# Fitting a helical minibinder to a LuxR-family regulator

How can a small protein cover exposed hydrocarbon side chains while satisfying the backbone groups and charges beside them? That is the problem posed by this site on a Bacteroidota two-component transcriptional regulator of the LuxR family.

Target sequence: MKRIIIADDHSFIRLGIIQILKDEYPTVEITEVGDGESLIKTVIQQDFDLVITDLEMPGRSGLDALVQIKLIKPSLPVLVLSIYTEELYAVRVLKAGASG

Starting binder: SFLDFLLSYAENPEAALEKEEDDEDDEETLRRKAREHRERIEEFERSGDYTSEDAREYAREYLYYNFLFAKIEYEREQ

Backbone model:
Amino acid sequence: MKRIIIADDHSFIRLGIIQILKDEYPTVEITEVGDGESLIKTVIQQDFDLVITDLEMPGRSGLDALVQIKLIKPSLPVLVLSIYTEELYAVRVLKAGASG
Amino acid sequence: SFLDFLLSYAENPEAALEKEEDDEDDEETLRRKAREHRERIEEFERSGDYTSEDAREYAREYLYYNFLFAKIEYEREQ
Repeated sequence: MKRIIIADDHSFIRLGIIQILKDEYPTVEITEVGDGESLIKTVIQQDFDLVITDLEMPGRSGLDALVQIKLIKPSLPVLVLSIYTEELYAVRVLKAGASG
Repeated sequence: SFLDFLLSYAENPEAALEKEEDDEDDEETLRRKAREHRERIEEFERSGDYTSEDAREYAREYLYYNFLFAKIEYEREQ
């Protein structure tokens, strides 16, 4: 059974992602948070197989959350997404950080 | 499956992107389509007037564009 946490303050996209996941994996467990601080707190307290986070969130960005999550649980996969794909790659931001 | 792709991508983006097929449109056309798609998402978010089927359709394209442009930039850097 897979456990996924989704951090996104866009209700429309979050709903859509959840429906796609449940269509393919009806038994998936999904936890939703709306900001980066809630994401980090929840990841500290619970185990997940995948983090899906929006790059731009109130307060703490998805990139900042990624850094903190990798410090706490370095083997936990994190997918960072953005609606501004034509201007920047949220997923590519993960690769750019690998040089540091 | 889609979840399996997400997990493999999150663990090893380079390997997952090498397996994806290219889109036939040129990059300028793809960027225009992605911008238009983003503008429609922003309208749905602002209005709150949508169905669950709308959300699923647009999230699929949202994910598509995220991985499409990740692949384009990956190939440019090779």

All structures and binding outcomes here are computed, not measured. Each variant is built on and compared with the template, the best design so far, initially the starting binder.

## Y65F + I72V

How would Y65F + I72V change the interaction? It is predicted to weaken greatly. Without its hydroxyl, the binder's ring 65 shifts from target Thr85 to Ser82 and Ile83. Position 72 makes no steady contact either way, so the contacts hardly explain the loss.

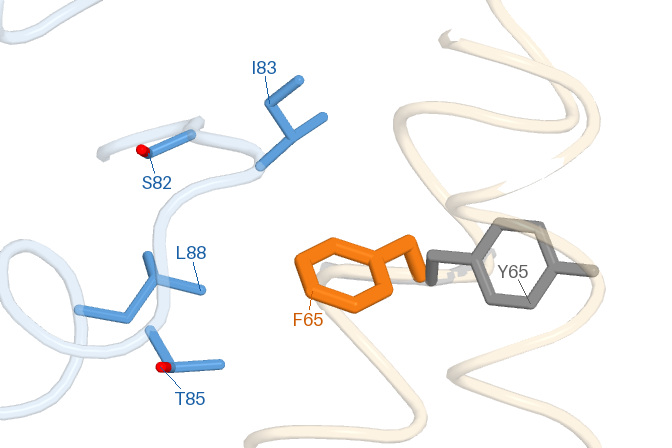
Y65F near target Ser82, Ile83 and Thr85, with the old side chain gray, the new orange and target residues blue. Here and below, any dashes link polar atoms that lie close in one sampled model; the description keeps to bonds found in a majority of the models.

## F44Y + F69L

Does F44Y + F69L bind more or less avidly? Far less, by prediction. The template's Phe44 and Phe69 rest on target Phe12 and Thr85 respectively. The variant has no reliable placement, leaving the cause unclear.

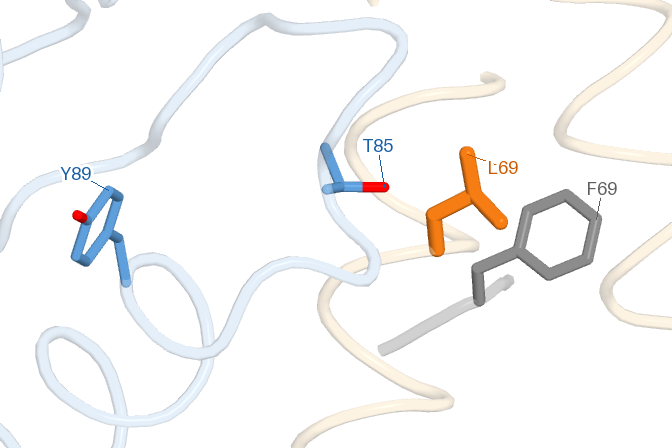
F69L beside target Thr85 and Tyr89.

## E45D + A59V + F69L

Is the target held more firmly with E45D + A59V + F69L? No, much less firmly in the model, and no convincing complex emerges. The binder's Glu45 had hydrogen-bonded to the backbone of target Ser11 and Phe12. Shorter aspartate might not reach, but the accompanying substitutions, facing target Gly16 and Thr85, prevent assigning blame.

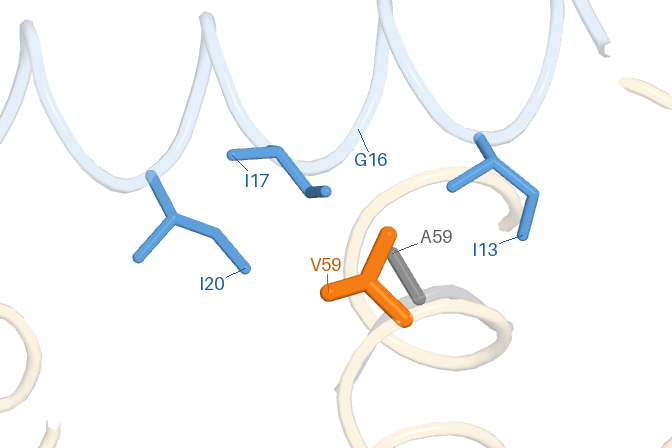
A59V beside target Ile13, Gly16, Ile17 and Ile20.

## D4I + Y62W

What does D4I + Y62W do to binding? It should weaken it sharply. The binder's Ile4 cannot keep aspartate's hydrogen bond to target Tyr25. Trp62 still touches target Ile13 and Leu81 through Ile83, but loses tyrosine's bond to the Ser82 backbone. Lost bonding or added bulk could be responsible.

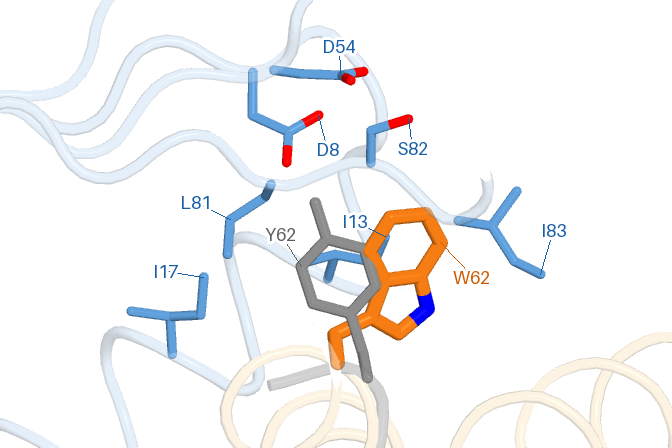
Y62W among target Ile13, Leu81, Ser82 and Ile83.

## N66S + F69L

Is N66S + F69L more or less avid than the template? Much less, the prediction says, with no dependable binding arrangement. The binder's Asn66 had touched target Leu81 and Thr85 and hydrogen-bonded to the Ser82 backbone. Serine may be too short to fill that space, though it is not tested alone.

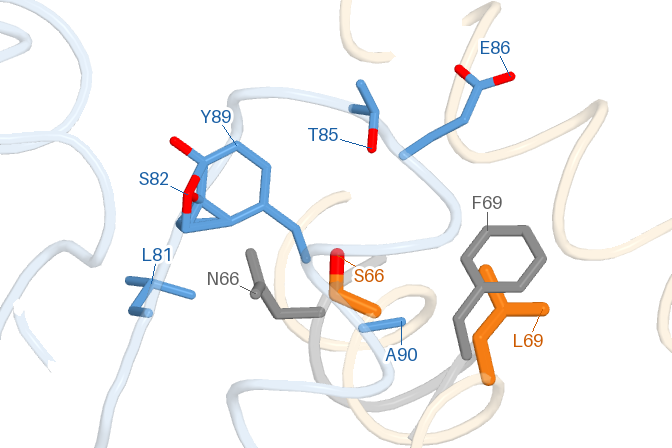
N66S and F69L near target Leu81, Ser82 and Thr85.

## E11D + F69L + E77D

Does E11D + F69L + E77D tighten the hold? No, the computed hold is far looser. The binder's shortened Asp11 leaves target Pro77, Leu69 moves from target Thr85 to Leu88, and Asp77 swaps a salt bridge with target Arg92 for one with Lys95. No single shift can be blamed.

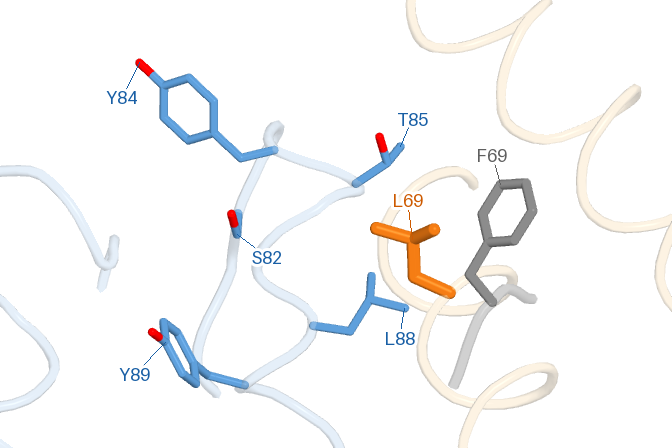
F69L near target Thr85, Leu88 and Tyr89.

## E53M + E73Q

How would E53M + E73Q affect the interaction? A large weakening is expected. The binder's Met53 gains target Phe12, but neutral Gln73 leaves target Tyr89 and Arg92 for Val91. Losing a negative charge near arginine may matter, as may binder Arg38 slipping off target Ile83 and Tyr84.

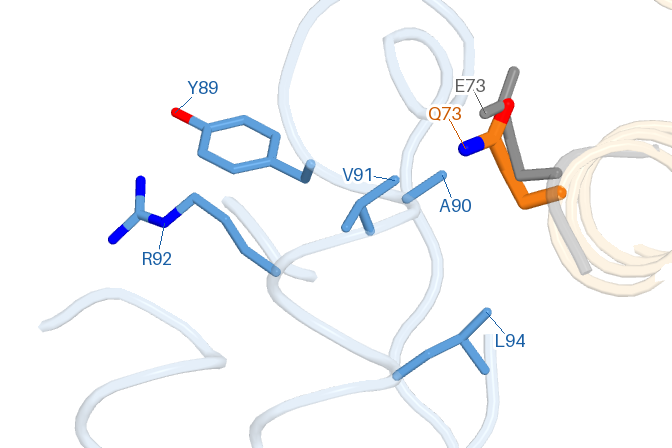
E73Q near target Tyr89, Val91 and Arg92.

## R38Y + N66L

Does R38Y + N66L raise or lower avidity? Predicted avidity is about equal. The binder's Tyr38 gives up the salt bridge to target Glu86 but reaches Leu88 and Tyr89. Leu66 loses the bond to target Ser82, keeps Leu81 and adds Tyr89 through Val91. New packing plausibly offsets lost polar contacts.

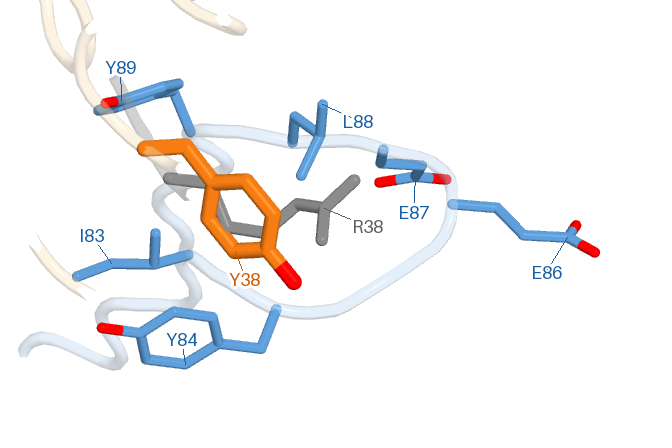
R38Y near target Tyr84, Glu86, Leu88 and Tyr89.

## E20L + S52T

Does E20L + S52T leave the target more firmly bound? Yes, according to the model, and this becomes the template. The binder's Ser52 only grazed target Leu15 and Gln19, whereas threonine, with an extra methyl, settles against Gln19. Loop position 20 makes no steady contact but could contribute indirectly.

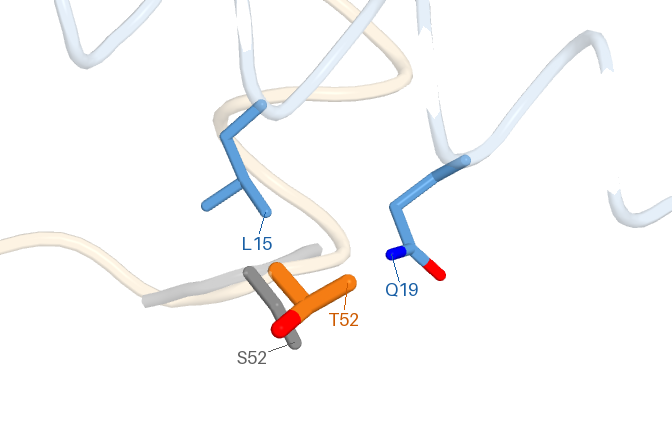
S52T beside target Leu15 and Gln19.

## L6M + A59V + Y62F

How would L6M + A59V + Y62F alter binding? It likely wouldn't. The binder's Met6 moves from target Leu50 to Leu79, and Val59 extends alanine's contacts to target Phe12, Ile13 and Ile20. Phe62 keeps the packing of tyrosine, whose bond to target Ser82 is already absent in this template. The hydroxyl appears dispensable here.

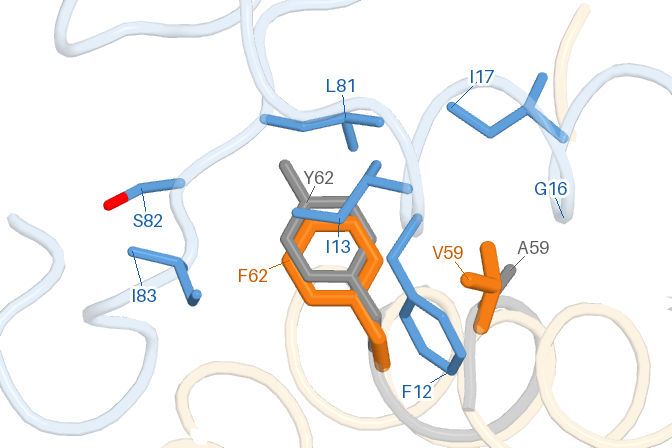
Y62F and A59V near target Ile13, Gly16, Ile17 and Leu81.

## L6M + F69L + E77N

Is L6M + F69L + E77N more or less avid? About equally so, by prediction. The binder's Met6 reaches target Ile52 and Leu79, Leu69 leaves target Thr85 and just brushes Tyr89, and Asn77 drops the template's salt bridge to target Lys95. F69L is therefore tolerable in some settings, despite the earlier losses.

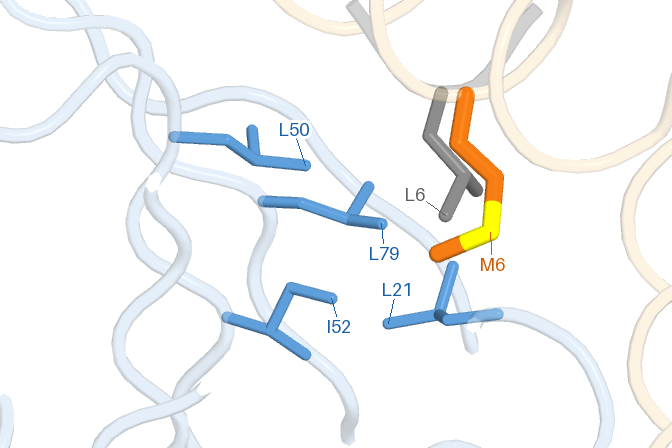
L6M near target Leu50, Ile52 and Leu79.

## R38W + R60M + Y62S

Does R38W + R60M + Y62S give a firmer grip? No, the modelled grip loosens. The binder's Met60 settles on target Ile20, but Trp38 loses target Ile83 and the Glu86 salt bridge. Ser62 retains only target Ile83, so removing the ring probably leaves hydrophobic surface poorly covered.

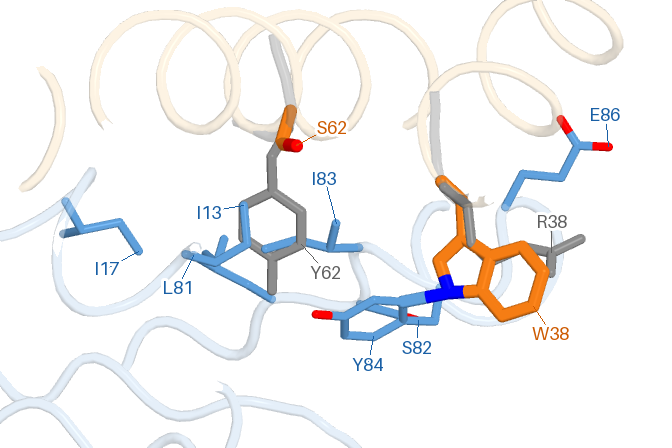
Y62S and R38W near target Ile13, Leu81, Ile83 and Glu86.

## E14Y + Y50F

What effect would E14Y + Y50F have? Little or none is predicted. The binder's Tyr14 reaches target Leu94, which glutamate did not, and Phe50 adds target Leu15 while keeping Phe12. More contact need not mean a better interface.

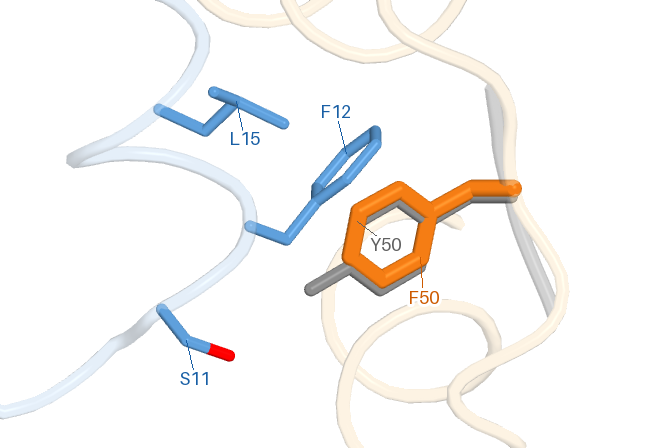
Y50F beside target Ser11, Phe12 and Leu15.

## F2M + L7I + E11K

Does F2M + L7I + E11K bind more or less avidly? More avidly, by prediction, and it becomes the template. In the binder's first helix, Met2 keeps target Ile20 and its backbone bond to Glu24, but sheds packing on Leu21 and Glu24. Ile7 and Lys11 retain target Leu50 and Pro77 respectively.

The gains lie elsewhere: binder Asn66 and Glu73 hydrogen-bond to target Tyr89, and binder Phe69 meets target Leu88. The binder may seat better overall, though no substitution can be credited alone.

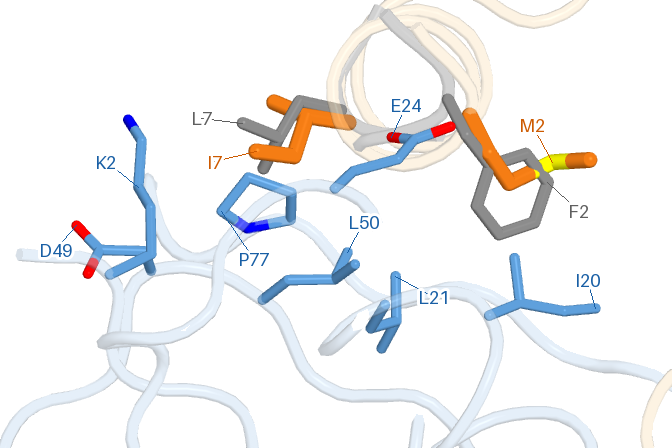
F2M and L7I near target Ile20, Leu21, Glu24 and Leu50.

## F44L + R60F + N66S

Is the target bound more firmly with F44L + R60F + N66S? No, predicted binding is looser. The binder's Leu44 keeps target Phe12, and Phe60 presses on target Ile20, which arginine only skimmed. Ser66, however, loses target Leu81, Thr85 and the hydrogen bonds to Ser82 and Tyr89, a plausible cost.

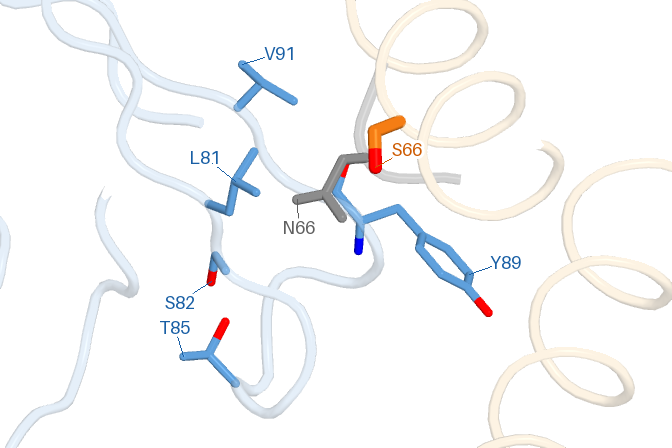
N66S near target Leu81, Ser82, Thr85 and Tyr89.

## A34P + F44H

How would A34P + F44H change the interaction? It is expected to weaken. The binder's position 34 still grazes target Thr85 and Glu86, and His44 stays on target Phe12. Proline may distort its helix, and binder Arg31 nearby does lose its bond to the target's Glu86 backbone. Histidine's greater polarity could also contribute.

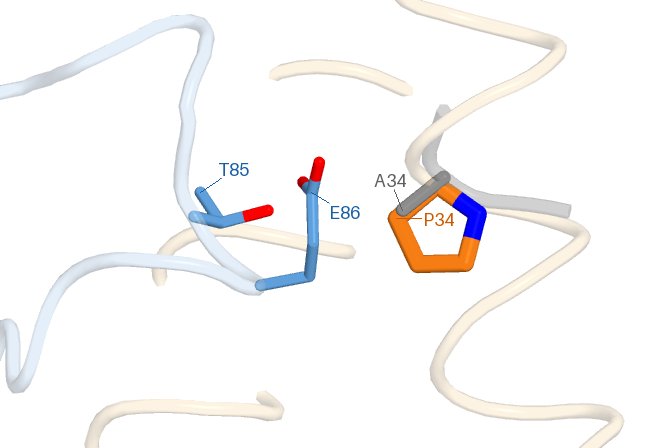
A34P beside target Thr85 and Glu86.

## R60F + N66S

Is R60F + N66S more or less avid? Less, in the model, so the earlier loss does not require F44L. The binder's Phe60 again meets target Ile20, while Ser66 touches target Tyr89 and Val91 without asparagine's hydrogen bonds. Since leucine at 66 was tolerated alongside R38Y, serine may offer too little of either bonding or bulk. R60F remains a possible cause.

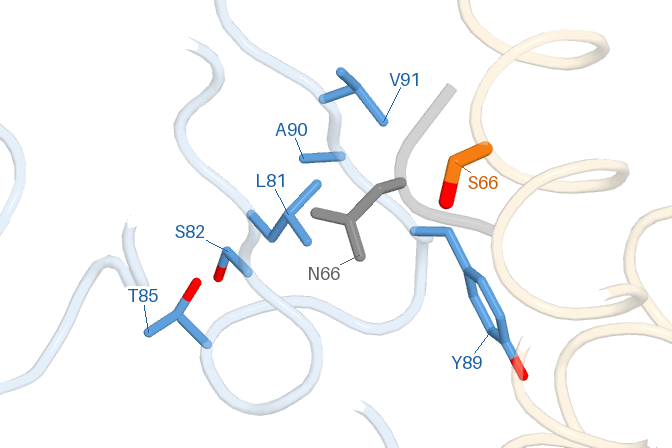
N66S near target Ser82, Tyr89 and Val91.

## What this target wants

The best design carries F2M + L7I + E11K + E20L + S52T. Its interface is confidently modelled and predicted to improve on the start.

Final binder: SMLDFLISYAKNPEAALEKLEDDEDDEETLRRKAREHRERIEEFERSGDYTTEDAREYAREYLYYNFLFAKIEYEREQ

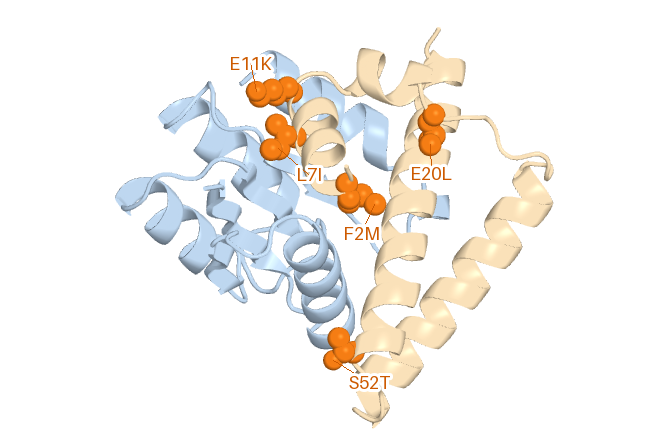
The final complex, with the target pale blue, the binder pale orange and side chains changed from the start as orange spheres.

The predictions favor hydrophobic cover for target Phe12, supplied by binder Ile41, Phe44, Tyr50 and Tyr58. They favor tyrosine or phenylalanine at binder 62 against target Ile13 and Leu81, and alanine or valine at 59 against target Gly16. The binder's first helix works with Met2, Leu3 and Ile7 along target Ile20, Leu21 and Leu50, followed by Lys11 at target Pro77.

Among polar side chains, the favored design has binder Thr52 on target Gln19, and binder Glu45, Asn66 and Glu73 bonding to the target's backbone. Binder Arg38 and Arg56 pair with target Glu86 and Asp23.

The predictions argue against serine at binder 62 or 66, tryptophan at 62, proline at 34, and shortening Glu45 or neutralizing Glu73. Each was tried only in combination, so these cautions remain inferences.